The target is cytochrome c from Geoanaerobacter pelophilus, possibly a single domain of the full protein. Its site spans helices and loops that present aromatic, aliphatic and charged side chains to an 88-residue helical minibinder.

Target sequence: MLNNATIGTAADTVSIERGKVLFESTKLGKSGKSCATCHPGGKKLEWAGTFDDEKLEEITNRCIQKALQGQPLKEGSDDLKSLTMYLKTFAGPN

Starting binder sequence: SPEMDMKRYLREGRALVKEVEGFVAQPGPRAADIRENIRKVREMMRPLAYGVMVKSPQIPEKLIDEAEEVLRDLSELLSIMRRKLAAA

Modelled complex:
């Protein structure tokens, strides 16, 4: 809960925990919404497993831009990788 | 157009659901045929899943709901086929 997860090691790693923070963050765009606002409990994300990682990152950034009125996360960044890793935890067996 | 594309995907997806339902109802399917039908179902799921997850404003919400229904049917058929493959 405290920012101890951002102390050096957390900021330099791709993780599901980092992805969850981003998924719930209302700071990815100007809308005041988060990924969780549109995807509560991972709703509609059970299909994420139909895509490879590169395509899922592209889809994620498109949703940040369109739904959250935000800027895409940098291609290849730990934030984008972490967010897509977390999204995949909602995917059904495909 | 995105709406016309989604209507086409729905038509194709529904046809595939019926085809695969008939396939899984057959006793003793060959493993190669199970793997081919798994491949076809996964291929069909991609454009439907894209539409559901991205939710373009150019695609009516009703069509998105329909796409999710087809996705659920395809996903259930995948589950059935994977169990049959594991038993083979």
């Amino acid at each position: 809960m405290l920012n101890n997860a951002t102390i050096g090691t957390a900021a330099d790693t791709v993780s599901i925990e980092r992805g969850k923070v981003l998924f719930e963050s209302t700071k990815l765009g100007k809308s005041g919404k988060s990924c969780a606002t549109c995807h509560p409990g991972g709703k509609k994300l059970e299909w994420a497993g139909t895509f490879d990682d590169e395509k899922l990152e592209e889809i994620t950034n498109r949703c940040i831009q369109k739904a959250l009125q935000g800027q895409p996360l940098k291609e290849g960044s730990d934030d984008l990788k972490s967010l897509t890793m977390y999204l995949k935890t909602f995917a059904g067996p495909n | 157009s995105p709406e016309m594309d989604m209507k086409r995907y729905l038509r194709e997806g529904r046809a595939l659901v019926k085809e695969v339902e008939g396939f899984v109802a057959q006793p003793g399917p060959r493993a190669a045929d199970i793997r081919e039908n798994i491949r076809k179902v996964r291929e069909m799921m991609r454009p439907l899943a894209y539409g559901v997850m991205v939710k373009s404003p150019q695609i009516p919400e009703k069509l998105i709901d329909e796409a999710e229904e087809v996705l659920r049917d395809l996903s259930e058929l995948l589950s059935i086929m994977r169990r049959k493959l594991a038993a083979a």

The binder's second and third helices face a target surface that includes Lys44, Glu46, Trp47, Thr50, Phe51 and Ile59. All structures here are modeled, so every effect on binding is a prediction rather than a measurement. Each mutant is made from, and compared with, the parent sequence, meaning the best design up to that point.

Changing Met53 to Leu and Arg72 to Ile is predicted to weaken binding. Met53, on helix 2, lies against target Trp47, Ala48 and Phe51, whereas leucine reaches only Phe51. On helix 3, Ile72 keeps arginine's contact with target Trp47, but binder Ala49 loses its own. Poorer coverage of the tryptophan is a plausible cause.

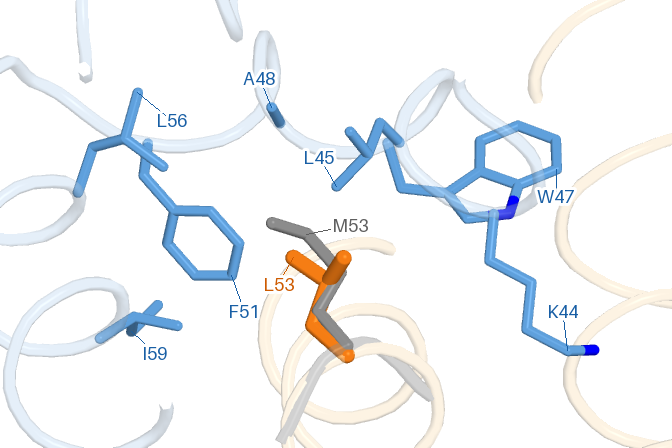
Met53 to Leu, with the old side chain gray, the new one orange, and target residues including Trp47, Ala48 and Phe51 blue. Each close-up shows one of several predicted models, with close polar atoms joined by dashes; the text follows the consensus of the predictions, so the two can differ.

Val54 to Tyr together with Arg82 to Leu is expected to hurt. Valine only grazes the target from helix 2, while tyrosine rests on target Arg62, Cys63 and Lys66. On helix 3, however, leucine cannot replace arginine's hydrogen bond to the backbone of target Pro93, a loss that may outweigh the added packing.

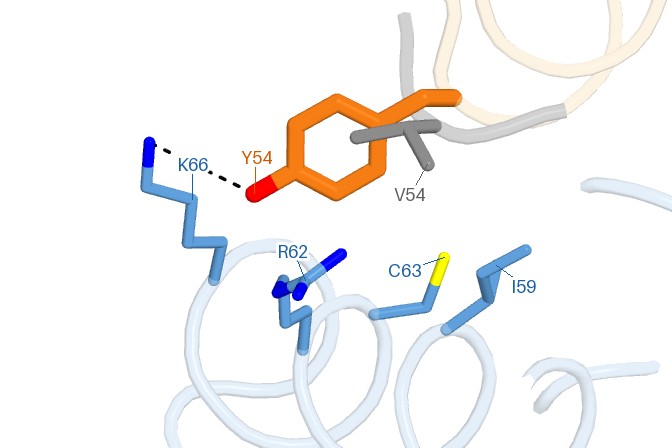
Val54 to Tyr beside target Ile59, Arg62, Cys63 and Lys66.

With Met53 to Phe and Glu68 to Asp, predicted binding is much weaker. Phenylalanine trades target Trp47 and Phe51 for Leu45, Leu56 and Ile59. The shorter Asp68, on helix 3, hydrogen-bonds to target Trp47 but loses the salt bridge to Lys44 while staying near the negative Glu46. Either the relocated packing or the poorer charge balance could be responsible.

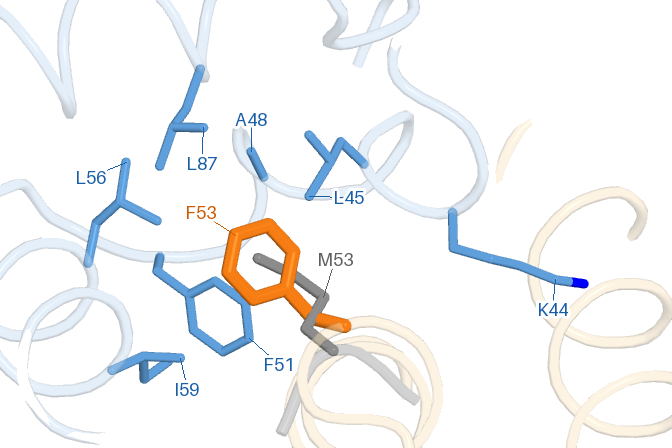
Met53 to Phe among target Leu45, Ala48, Phe51, Leu56 and Ile59.

Ala49 to Leu with Val54 to Thr is computed to be strongly unfavorable. In the parent sequence, the methyl group of Ala49 on helix 2 nestles against target Trp47, Thr50 and Phe51. The mutant cannot be placed reliably, so its contacts are unknown, but leucine may be too large for so close an approach.

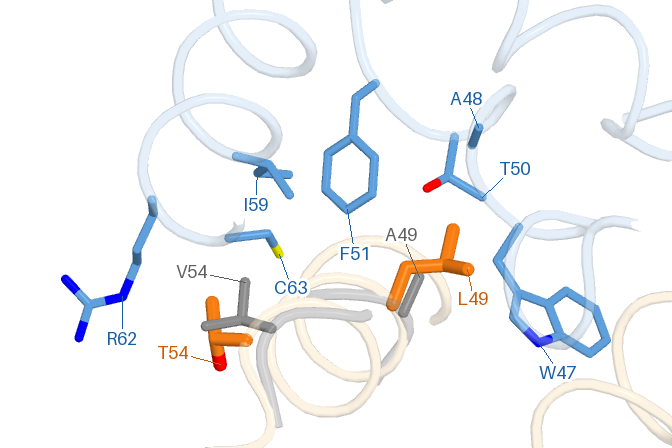
Ala49 to Leu and Val54 to Thr, overlaid on the parent pose near target Trp47, Thr50, Phe51 and Ile59.

Predicted binding is weaker for Tyr50 to Phe plus Leu71 to Gln. On helix 2, phenylalanine preserves tyrosine's packing against target Phe51, Lys55 and Ile59. On helix 3, the polar glutamine largely gives up leucine's contact with target Trp47, which seems the likelier cost. The binder also shifts, gaining hydrogen bonds through its Arg42 and Arg46 while its Ala49 leaves target Thr50 and Phe51.

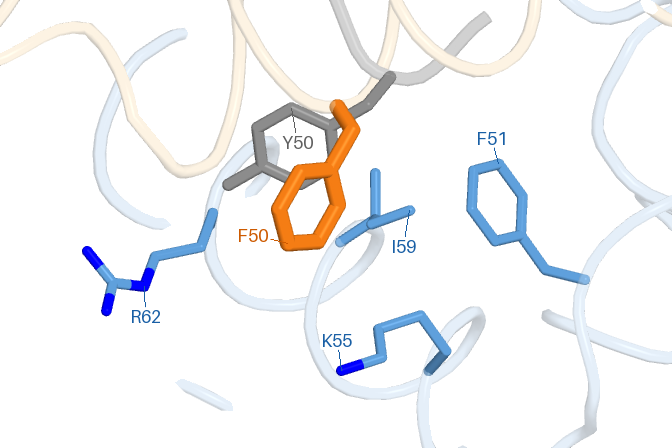
Tyr50 to Phe with target Phe51, Lys55, Ile59 and Arg62.

Changing Tyr50 to Pro and Leu71 to Lys is expected to hurt badly. No dependable bound arrangement emerges. Proline removes the aromatic ring and tends to disrupt a helix, while lysine puts a charge where leucine meets target Trp47; either could undermine the interface.

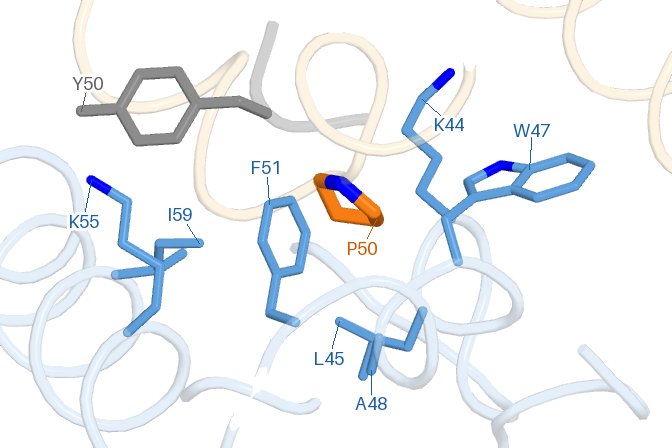
Tyr50 to Pro, superimposed on the parent pose near target Phe51, Lys55 and Ile59.

Arg46 to Lys with Pro57 to Lys, both on helix 2, is predicted to strengthen binding. Lys46 gives up arginine's hydrogen bond to the backbone of target Thr50 but lies along both Thr50 and Phe51, surfaces that suit its aliphatic stem. Position 57 has no persistent target contact before or after, although removing proline may steady the helix. Neither change is tested alone, and both enter the parent sequence.

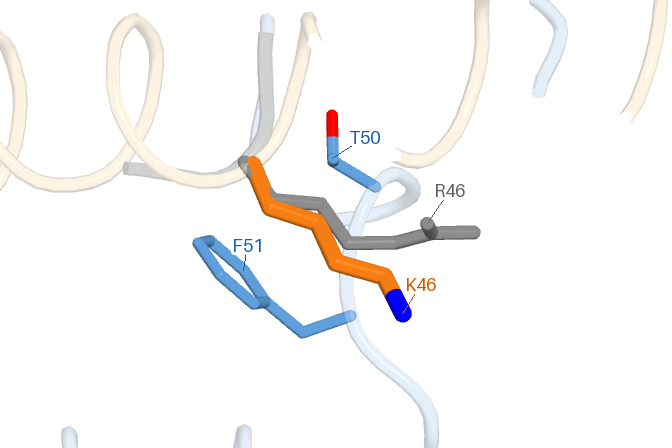
Arg46 to Lys next to target Thr50 and Phe51.

The mutant carrying Ala49 to Ser and Tyr50 to Leu has weaker predicted binding. Serine adds a hydrogen bond to target Thr50 but loses Trp47, and leucine keeps target Ile59 but loses Phe51. The new polar bond apparently does not repay the reduced contact with the target's aromatic rings.

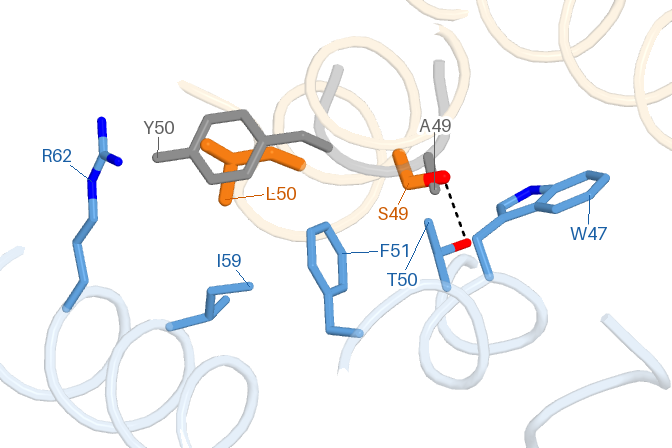
Ala49 to Ser and Tyr50 to Leu facing target Trp47, Thr50, Phe51 and Ile59.

Met45 to Lys combined with Arg82 to Lys is computed to be favorable. The local contacts do not explain this: position 45, on helix 2, stops packing against target Trp47, and position 82 loses a backbone hydrogen bond, which in this parent goes to target Asn94. Elsewhere, binder Val52 and Glu68 settle against target Trp47, and Glu68 hydrogen-bonds to it, so the benefit may be indirect. Both changes are carried forward.

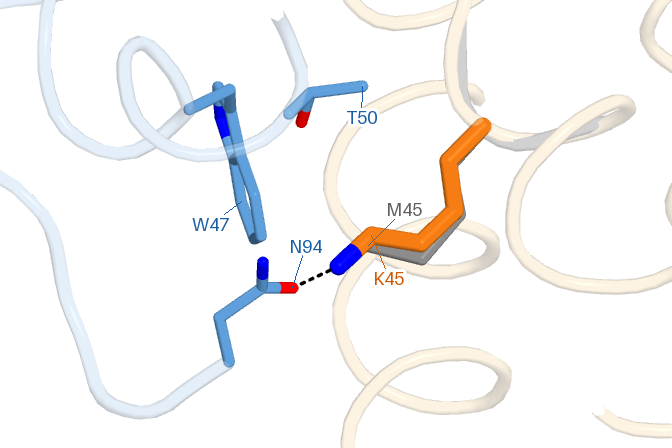
Met45 to Lys near target Trp47, Thr50 and Asn94.

Ala49 to Asp and Leu78 to Lys together are predicted to weaken binding greatly. The mutant has no trustworthy placement. Leu78, on helix 3, only brushes target Asn94 in the parent sequence, whereas Ala49 presses against target Thr50 and Phe51. Burying a carboxylate there is the more probable problem.

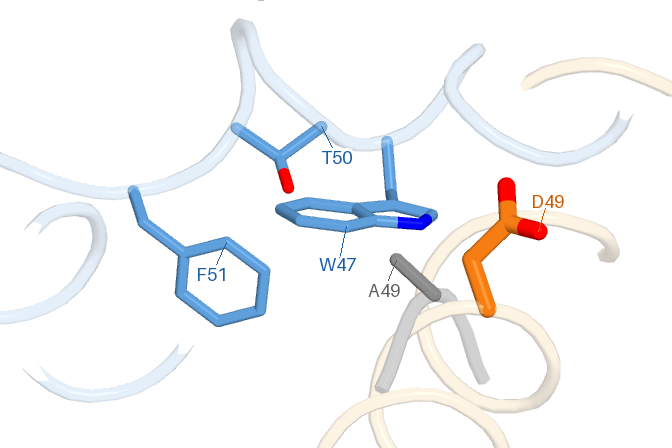
Ala49 to Asp with target Trp47, Thr50 and Phe51.

For Ala49 to Lys with Ser75 to Asn, predicted binding is far weaker. The binder's position is again uncertain. Ser75, on helix 3, has only marginal contact with target Trp47 and Pro93, so suspicion falls on fitting a long, charged side chain into alanine's space.

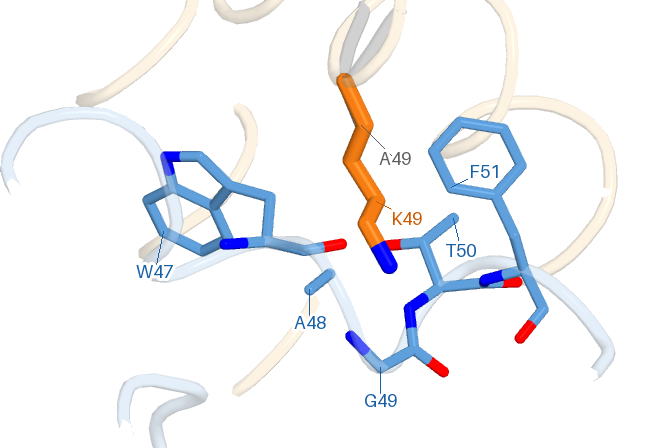
Ala49 to Lys, laid onto the parent pose beside target Trp47, Thr50 and Phe51.

Changing Glu68 to Ala and Leu71 to Met is computed to be unfavorable. Methionine retains leucine's contact with target Trp47, but alanine loses the glutamate's hydrogen bond and most of its packing there. Removing the negative charge near target Glu46 does not appear to compensate.

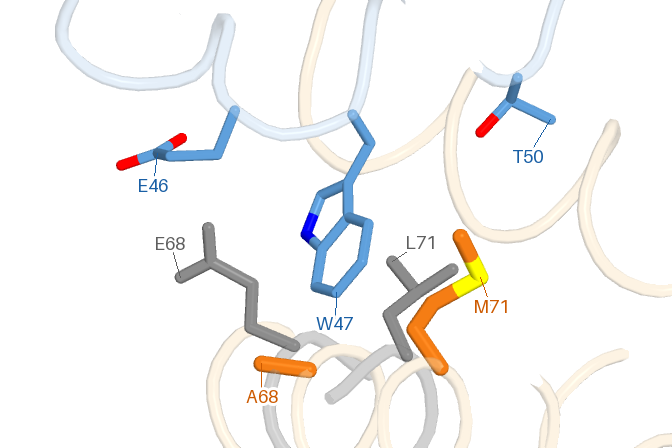
Glu68 to Ala and Leu71 to Met around target Glu46, Trp47 and Thr50.

Ala49 to Met paired with Arg72 to Lys is expected to hurt severely. No reliable complex is obtained, leaving it unclear whether lysine keeps arginine's contact with target Trp47. Methionine is uncharged, so excess size at position 49 is the simplest explanation that also covers leucine, aspartate and lysine, although each comes with a second change.

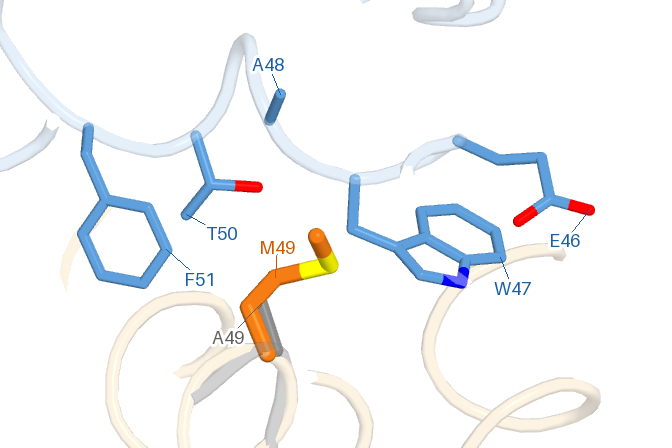
Ala49 to Met, overlaid on the parent pose among target Trp47, Ala48, Thr50 and Phe51.

Predicted binding is much weaker with Lys46 to Ala and Glu68 to Ala. Ala46 scarcely reaches target Phe51, on which the lysine rests, and Ala68 again gives up the hydrogen bond and packing at target Trp47. The penalty exceeds that of the other Ala68 mutant, suggesting that a long side chain at binder position 46 contributes.

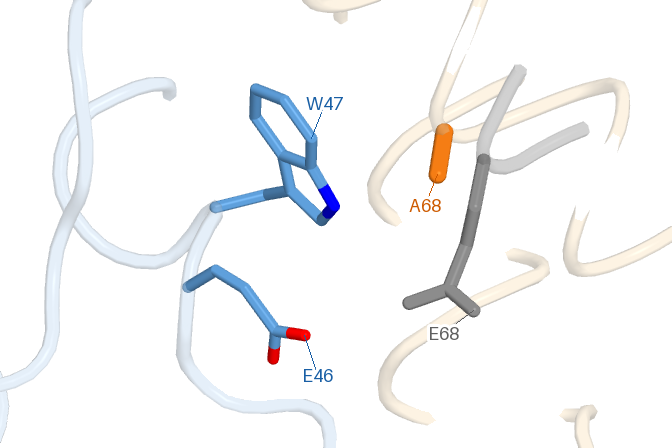
Glu68 to Ala beside target Glu46 and Trp47.

Arg14 to Lys with Ser56 to Ala leaves predicted binding about the same. Position 14, on helix 1, makes no lasting target contact with either side chain. Ser56, on helix 2, touches target Lys44 and alanine does not, so that contact seems dispensable. The parent sequence is retained.

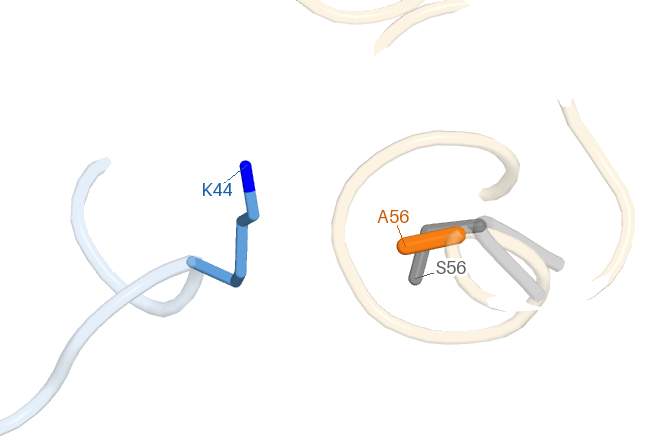
Ser56 to Ala near target Lys44.

Lys55 to Leu along with Ala88 to Val is expected to help. Binder Lys55, on helix 2, sits close to the similarly positive target Arg62; leucine only skims that residue and carries no charge. The terminal position 88 has no stable target contact in either form, making relief of repulsion the likelier explanation. Both changes pass into the parent sequence.

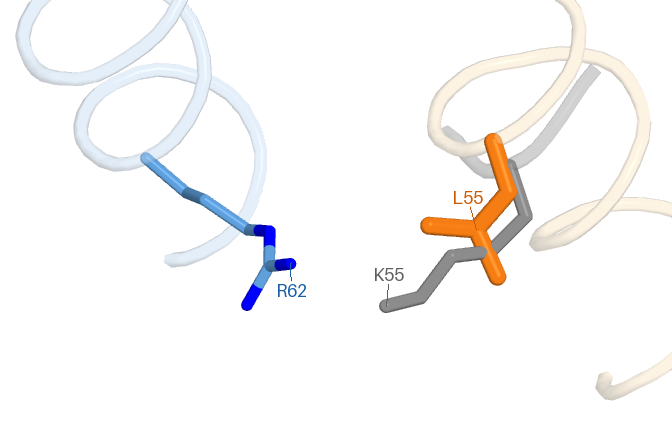
Lys55 to Leu opposite target Arg62.

Glu61 to Asp with Leu71 to Phe, both on helix 3, is predicted to weaken binding sharply. The shorter aspartate loses the salt bridge to target Lys44. Phenylalanine contacts target Glu46 as well as Trp47, but binder Lys46, Val52 and Met53 lose their packing on target Phe51, Lys44 and Ala48, respectively. The bulkier ring may displace helix 2, and new hydrogen bonds to target Pro93 and Asn94 seem insufficient to offset the losses.

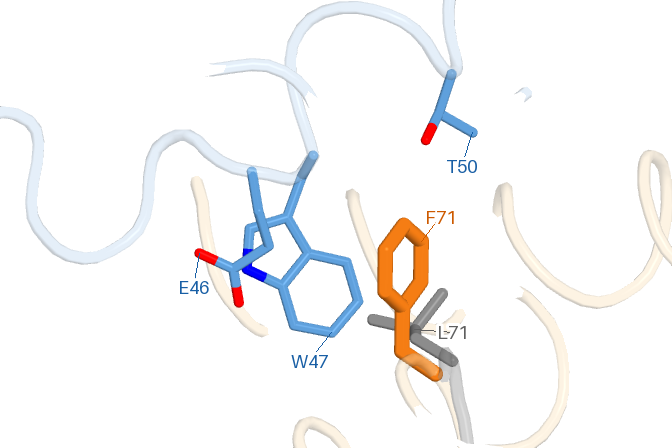
Leu71 to Phe against target Glu46, Trp47 and Thr50.

The best design overall carries Met45 to Lys, Arg46 to Lys, Lys55 to Leu, Pro57 to Lys, Arg82 to Lys and Ala88 to Val. Its predicted binding is much stronger than that of the starting binder, and its interface is modeled with confidence.

Final binder sequence: SPEMDMKRYLREGRALVKEVEGFVAQPGPRAADIRENIRKVREMKKPLAYGVMVLSKQIPEKLIDEAEEVLRDLSELLSIMKRKLAAV

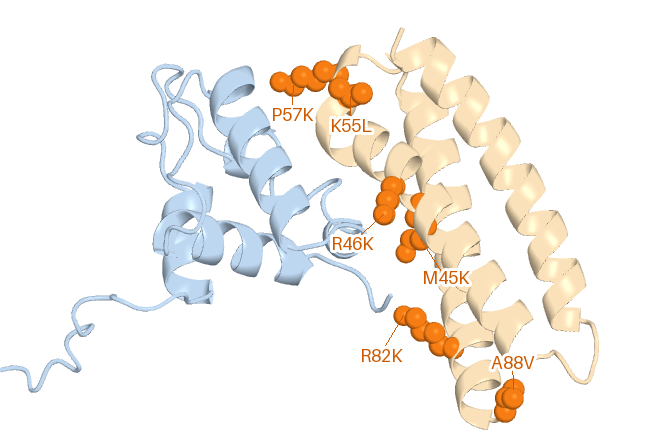
The final complex, with the target pale blue, the binder pale orange, and side chains that differ from the start as orange spheres.

The predictions favor a binder that surrounds target Trp47 and fits closely over Thr50, Phe51 and Ile59. On binder helix 2, that means a very small side chain at position 49, preferably alanine, and a flexible methionine at 53 to span both target aromatics. A lysine stem at 46 covers target Thr50 and Phe51, and Val52 adds contact with target Trp47. Binder Tyr50 and Val54 meet target Ile59, with the tyrosine also hydrogen-bonding to target Arg62 in the final model. A neutral residue is preferred at binder position 55, near that arginine.

On binder helix 3, the predictions favor Leu71 and Arg72 against target Trp47, Glu68 hydrogen-bonded to the same ring, and a glutamate at 61 long enough to pair with target Lys44. They disfavor bulk or charge at binder position 49, proline or leucine at 50, leucine or phenylalanine at 53, polar or aromatic replacements at 71, alanine at 46, and shorter side chains at 61 and 68. Because the changes come in pairs, these individual preferences remain inferences. Across the mutants, extra hydrogen bonds elsewhere generally do not rescue predicted binding when packing on target Trp47 or Phe51 is lost.